Engineer: The target is a Caulobacter protein of the polyketide cyclase/dehydrase and lipid transport family: MILETEIDIAAPPTKVWRTLSEFGAYPRWHPHWEIEGVPVQGARLYIRIGSNPEKRMRVRARVIGMAPGEEVAFRSGPFFARSYEYFRLEPSKRGTLLRHTNEITGLAALQFKFKEEYEKLVRIYDFRLEALAKYVTTSTPLKAVARSRPRTRI

The starting design is a 91-residue minibinder: REFRFPIDFRNVEVDVVIEDDGDWSYVTVYYDDDDDVDVEVYLIRIPGTDLAIVAVVVTDDDDDDDDDDYALVVVNLETGEIVGRHERDRR

Co-folded model of the target and the binder:
């Protein structure tokens, strides 16, 4: 099963790629992930996944793509229930076109035989891509946050 | 709703707590830590049913692949019952 989502981000590909590759900084923008591991091709990772940071599920993963300015990719889950996620970047008129391709195999694909479950997953991925775009385009240095309105690093 | 499933596999007693809020299923796992093994738990829902698969995977430090021992436990998220189990334990 394959899902594809995309977003046009008003930032250069190098900035988008750097954000995707800084695994330790994911809690600053990613609504569901914390990553333990180094951003190196072939490295083993552990990803804690869930909307509640106190109840996240720990998932084994591996870096399967790390091409500066072009791609970050992950393989997650055990051999009988795997998810492959590719984040591919292209220059666009407004900055960067980010394409997210998710291939789901084995028992993991069972959940998405139904159109409603498939569409829910697409909405989750759109939400994550929007969070990335918001962070990349609106992030400011932390020392500049002393303003009359709260500044949220998301 | 919250369901608790005690699963004993590879001499590890794993308590799997599943909470469902309509949009997300939250899985919390409790087990006695053993420095020699790593335990991972996955939840796979079966659409159109009240059933889910709880996959308990024990990893020894193998980098990659097909060598993990596992238990697949079929649970009913309406009744709270375990309704099936399949294991691969190579030990």
């Amino acid at each position: 099963m394959i899902l594809e989502t995309e977003i046009d981000i008003a930032a250069p590909p190098t900035k988008v790629w750097r954000t995707l590759s800084e695994f330790g900084a994911y809690p600053r923008w990613h609504p569901h992930w914390e990553i333990e591991g180094v951003p190196v091709q072939g490295a083993r990772l552990y990803i804690r996944i869930g909307s509640n940071p106190e109840k996240r599920m720990r998932v084994r993963a591996r870096v399967i793509g790390m091409a500066p300015g072009e791609e970050v990719a992950f393989r997650s889950g055990p051999f009988f229930a795997r998810s492959y996620e590719y984040f591919r970047l292209e220059p666009s008129k407004r900055g960067t076109l980010l394409r997210h391709t998710n291939e789901i195999t084995g028992l993991a694909a069972l959940q998405f035989k139904f159109k409603e479950e498939y569409e829910k997953l697409v909405r989750i991925y759109d939400f994550r891509l929007e969070a990335l775009a918001k962070y990349v385009t609106t992030s400011t240095p932390l020392k500049a946050v002393a303003r009359s309105r709260p500044r949220t690093r998301i | 709703r919250e369901f608790r499933f005690p699963i004993d596999f590879r001499n590890v007693e794993v308590d799997v707590v599943i909470e469902d809020d309509g949009d997300w299923s939250y899985v919390t796992v409790y087990y006695d830590d053993d420095d020699d093994v790593d335990v991972e738990v996955y939840l796979i829902r079966i659409p159109g049913t009240d059933l889910a698969i709880v996959a308990v995977v024990v990893t020894d430090d193998d980098d990659d692949d097909d060598d993990d021992d596992y238990a697949l436990v079929v649970v009913n998220l309406e009744t709270g019952e375990i309704v099936g189990r399949h294991e691969r334990d190579r030990r």

How does it sit?

Analyst: All structures and binding effects here are computed, not measured. Binder strands 4 to 6 lay Y42, I44, A55, V57, Y70 and L72 against a hydrophobic surface that includes target V59, P78, F79, F80 and L107. Binder D38 and D68 form salt bridges with target R58 and R60.

Engineer: Suppose the binder carries D23→E. Does it bind more poorly?

Analyst: No, it is predicted to be about as good as before. Neither acid makes steady target contact from this loop, and the start remains the working design.

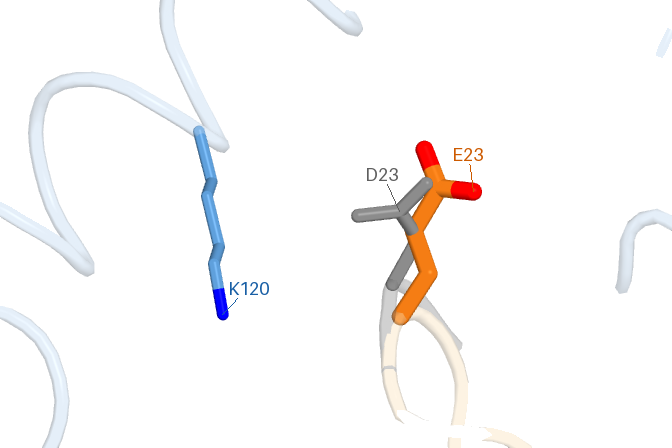
D23→E near target K120, with the old side chain gray, the new one orange and target residues blue. Each close-up shows one of several predicted models, with close polar atoms joined by dashes; the text counts only contacts that most of the models share.

Engineer: Imagine a candidate differing only by D63→V and D64→E. How does its affinity compare?

Analyst: Predicted affinity is comparable, so neither is kept. Loop residue 63 loses its backbone hydrogen bond to target R44, while 64 has no lasting contact either way.

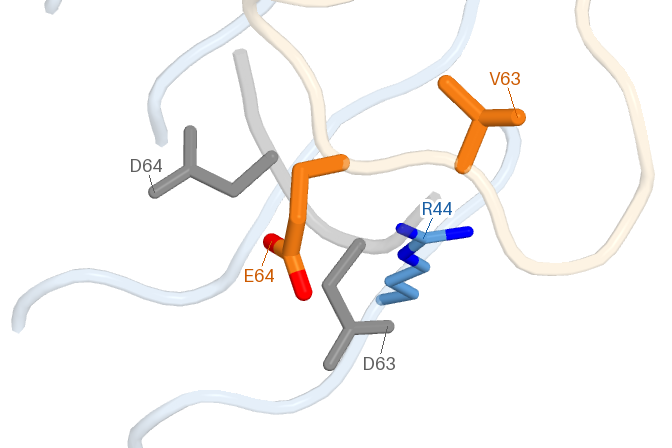
D63→V and D64→E near target R44, with the old binder laid onto the new pose.

Engineer: Is binding impaired by G22→A, D38→S and D66→S?

Analyst: No, predicted binding is preserved, and the working design stays. Loop positions 22 and 66 only graze the target. On strand 4, serine 38 gives up a hydrogen bond to target Y46 and a salt bridge with target R58, suggesting these are dispensable here.

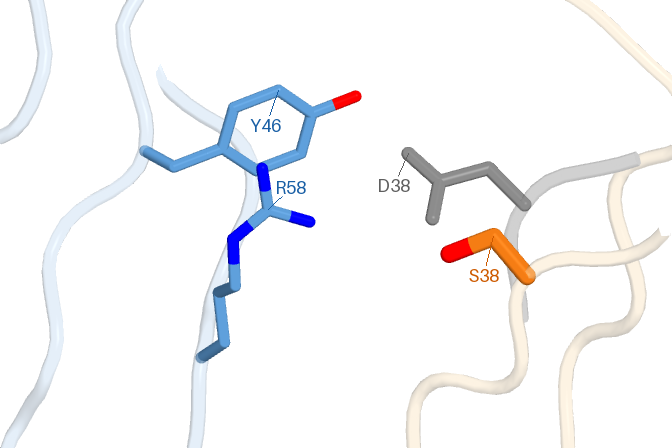
D38→S beside target Y46 and R58.

Engineer: Suppose T59→I is present. Is this a poorer binder?

Analyst: No, a better one in the predictions, and it becomes the working design. On strand 5, threonine hardly reaches target R60, whereas isoleucine rests against it. Arginine's hydrocarbon stem may suit the larger, nonpolar partner. Binder D23 also gains bonds to target K120, so the benefit may not be wholly local.

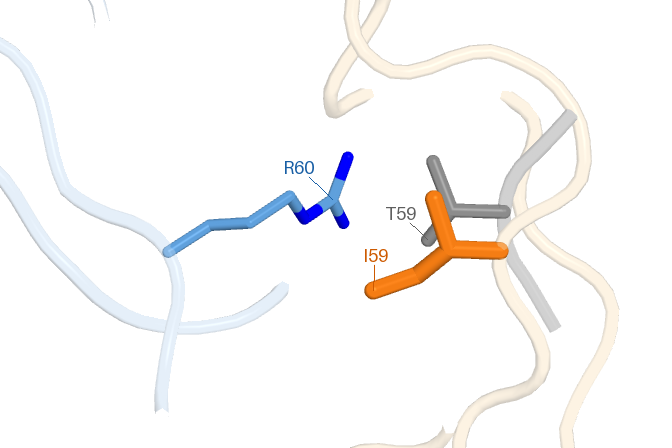
T59→I beside target R60.

Engineer: Picture that design with E40→A and Y42→W. Where does its affinity stand?

Analyst: Higher, as modelled, and both strand 4 mutations carry forward. The pose shifts: residue 40 trades contacts with target V59 and R60, including a salt bridge, for packing against target M57. Tryptophan 42 keeps target V59 and P78 and exchanges G77 for A81. A small side chain beside a broad ring may fit better, though this candidate cannot separate their contributions.

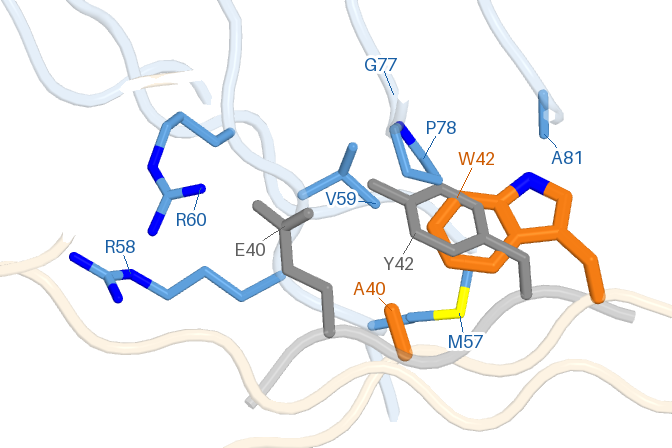
Y42→W and E40→A among target M57, R58, V59, R60, G77, P78 and A81.

Engineer: Do W24→F, A40→L and Y70→K impair binding?

Analyst: Yes, predicted binding is severely impaired, and they are dropped. No reliable pose emerges. Beforehand, binder W24 makes a backbone hydrogen bond to target K120, A40 meets target M57, and Y70 covers target F79 and F80. Crowding at 40 or losing the ring at 70 could be responsible.

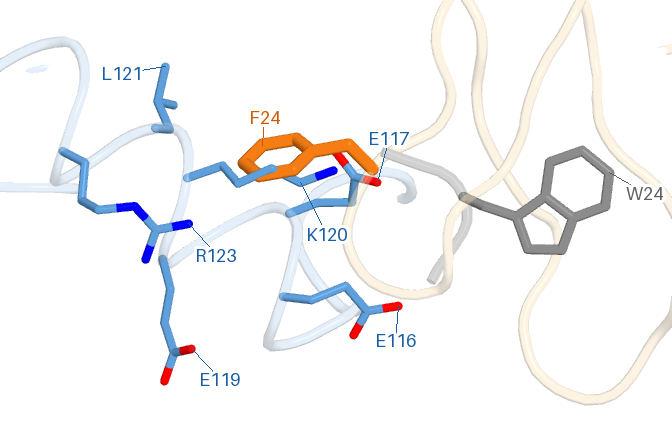
W24→F laid onto the earlier pose, near target E116, E117, K120 and L121.

Engineer: Suppose it has S25→R and L72→E. Does it become a poorer binder?

Analyst: Yes, it is predicted to be poorer, so neither stays. Residue 25, on strand 3, still only brushes target E117. On strand 6, glutamate 72 loses leucine's packing against target F80, plausibly because a carboxylate suits that nonpolar ring badly.

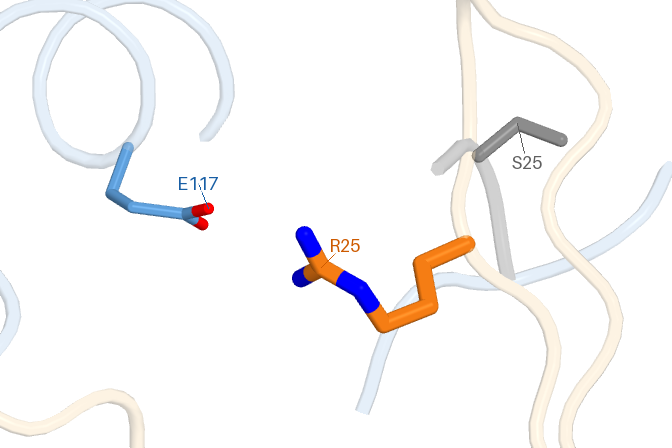
S25→R near target E117, with the old binder laid onto the new pose.

Engineer: Imagine S25→E, W42→L and I46→M as the only differences. How does affinity compare?

Analyst: Computed affinity is far lower, and the candidate is set aside. In a shifted pose, leucine 42 loses tryptophan's packing and merely skims target A81. Glutamate 25 sits near the like-charged target E117, and loop residue 46 loses its faint touch on target F114. Lost packing and repulsion may both contribute.

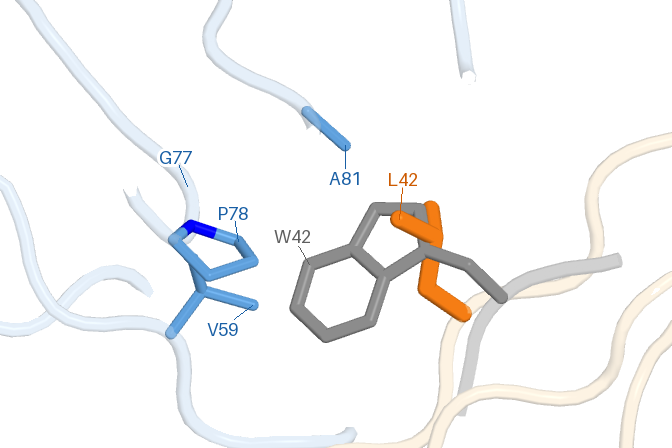
W42→L beside target V59, G77, P78 and A81.

Engineer: Is binding impaired by I53→V and Y70→S?

Analyst: Yes, it is predicted to weaken, and neither is retained. Both side chains shrink. On strand 5, residue 53 loses its marginal contact with target L107. On strand 6, serine 70 scarcely reaches target F79 and F80, which probably favor tyrosine's broad ring.

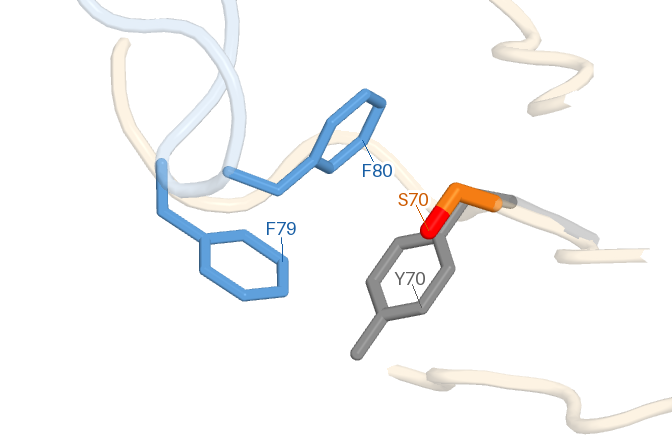
Y70→S beside target F79 and F80.

Engineer: Suppose D23→E, A40→Y and P47→A are present. Is the binder poorer?

Analyst: Yes, far poorer by prediction, so the working design stands. Without a dependable pose, the new contacts are unknown. Binder D23 has no steady contact to lose, but tyrosine may crowd alanine's place against target M57, and replacing P47 removes a rigid loop residue lying against target L110, K113 and F114.

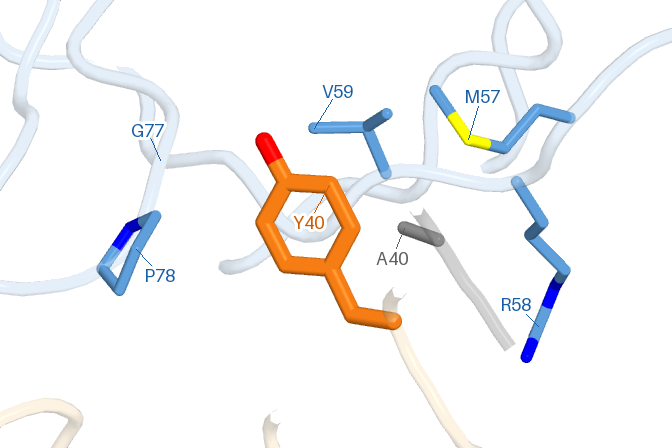
A40→Y near target M57, R58, V59, G77 and P78.

Engineer: Consider a version differing only by D38→Y and I44→Q. What happens to affinity?

Analyst: Expected affinity is much lower, and both are discarded. Again there is no trustworthy pose. These strand 4 mutations remove the acid pairing with target R58 and the isoleucine against target L107 and A108. Polar glutamine may suit that hydrophobic patch poorly, though tyrosine's bulk could also matter.

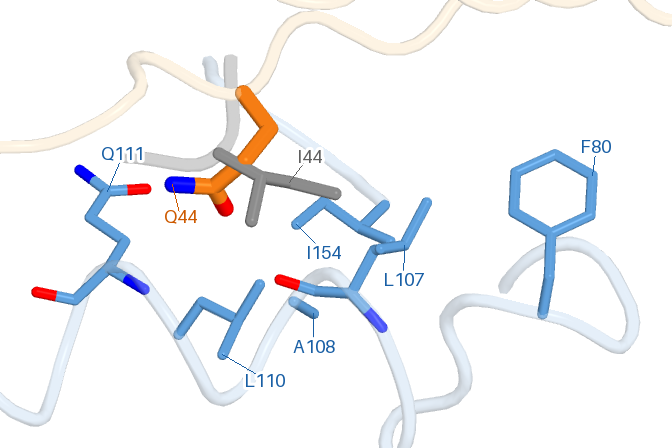
I44→Q near target F80, L107, A108, L110 and Q111.

Engineer: Does binding suffer with R10→A, V14→I and D63→V?

Analyst: Not at all; predicted binding is enhanced, and all three join the working design. Binder positions 10, in a loop, and 14, on strand 2, make no steady target contact before or after, and 63 keeps its backbone hydrogen bond to target R44. Target Y46 swaps packing with binder I59 for a hydrogen bond with binder D61. These contacts do not clearly explain the gain.

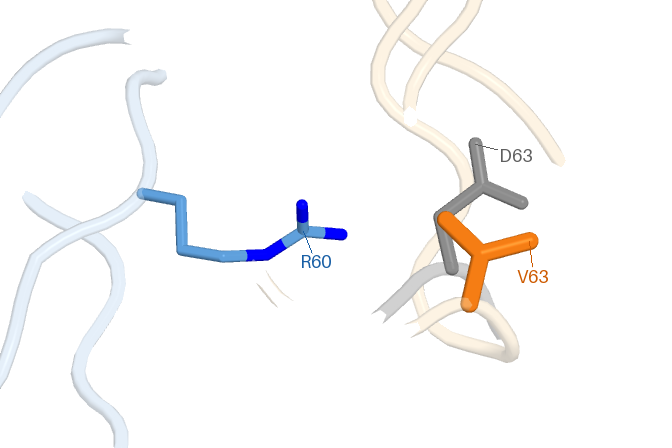
D63→V near target R60.

Engineer: Suppose A40→Q is added alone. Does that make a poorer binder?

Analyst: Yes, a much poorer one as modelled, so alanine stays. Glutamine keeps target M57 and adds a hydrogen bond to the backbone of target R58. However, binder W42 loses target V59, and binder R45 loses salt bridges with target E116 and E117. The longer side chain seems to unsettle the surrounding fit, outweighing its new bond.

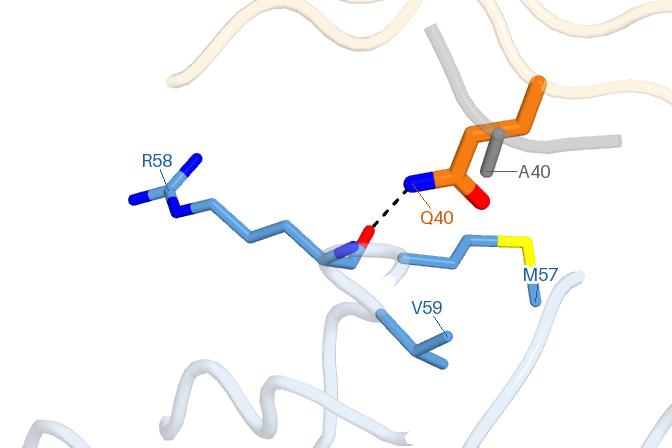
A40→Q beside target M57, R58 and V59.

Engineer: Imagine restoring two starting residues, with A40→E and W42→Y. How does affinity compare?

Analyst: It is predicted to be far lower, so neither is restored. Glutamate forms a salt bridge with target R58 and a hydrogen bond to the backbone of target R60, and tyrosine retains target V59 and P78. But the pose shifts, residue 40 leaves target M57, and binder R45 leaves target F114. Overall seating appears to matter more than those polar bonds.

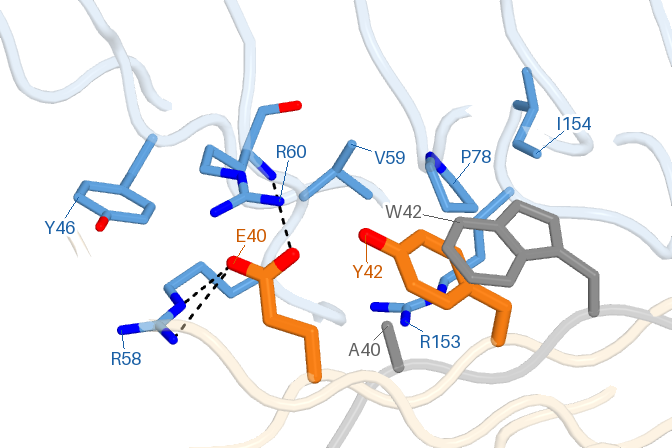
A40→E and W42→Y among target Y46, R58, V59, R60 and P78.

Engineer: Is binding impaired by V41→Y?

Analyst: No, computed binding is preserved, and valine stays. On strand 4, tyrosine lies against target M57, which valine only grazes, but binder W42 and I59 both lose target V59. The changes may cancel.

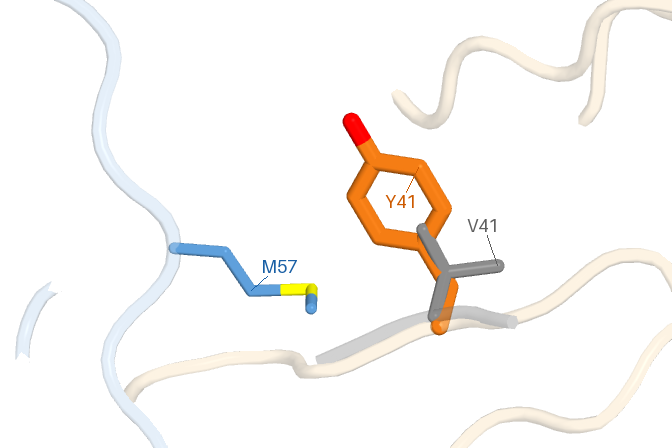
V41→Y beside target M57.

Engineer: Suppose it carries D20→V and D38→N. Is it a poorer binder?

Analyst: No, it is predicted to be a better one, and both are kept. Residue 20, on strand 2, has no steady target contact in either form. Asparagine 38 still lies against target R58, replacing the salt bridge with hydrogen bonds to its side chain and backbone. An amide can both donate and accept, which may help, although neither mutation appears alone.

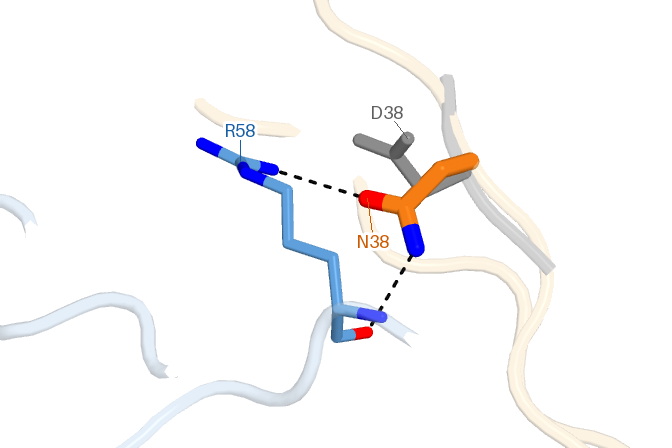
D38→N beside target R58.

Engineer: Which design is best overall?

Analyst: That last candidate: REFRFPIDFANVEIDVVIEVDGDWSYVTVYYDDDDDVNVAVWLIRIPGTDLAIVAVVVIDDDVDDDDDDYALVVVNLETGEIVGRHERDRR

It carries R10→A, V14→I, D20→V, D38→N, E40→A, Y42→W, T59→I and D63→V. Its predicted binding is far better than the start's, and its interface is modelled with confidence.

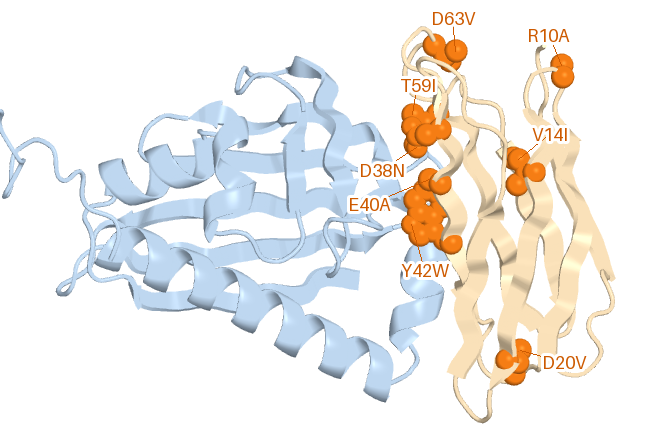
The final complex, with the target pale blue, the binder pale orange and side chains that differ from the start as orange spheres.

Engineer: What does this target want from a binder?

Analyst: The predictions favor a hydrophobic sheet face: small alanine at 40 against target M57, broad tryptophan at 42 over target M57, V59 and P78, and isoleucine at 59 against target Y46 and V59. They also favor keeping Y70 and L72 on the target's F79 and F80 patch, I44 by target L107 and P47 by target F114, though that evidence comes from combined mutations.

Around this face, the favored design meets target arginines with polar groups: binder N38 hydrogen bonds to target R58, while the loop acids D61, D65, D66 and D68 form salt bridges.

The predictions argue against enlarging binder position 40 and, less directly, against shrinking 42 or 70 or making 44 or 72 polar. An extra hydrogen bond or salt bridge is not expected to pay for disturbed packing.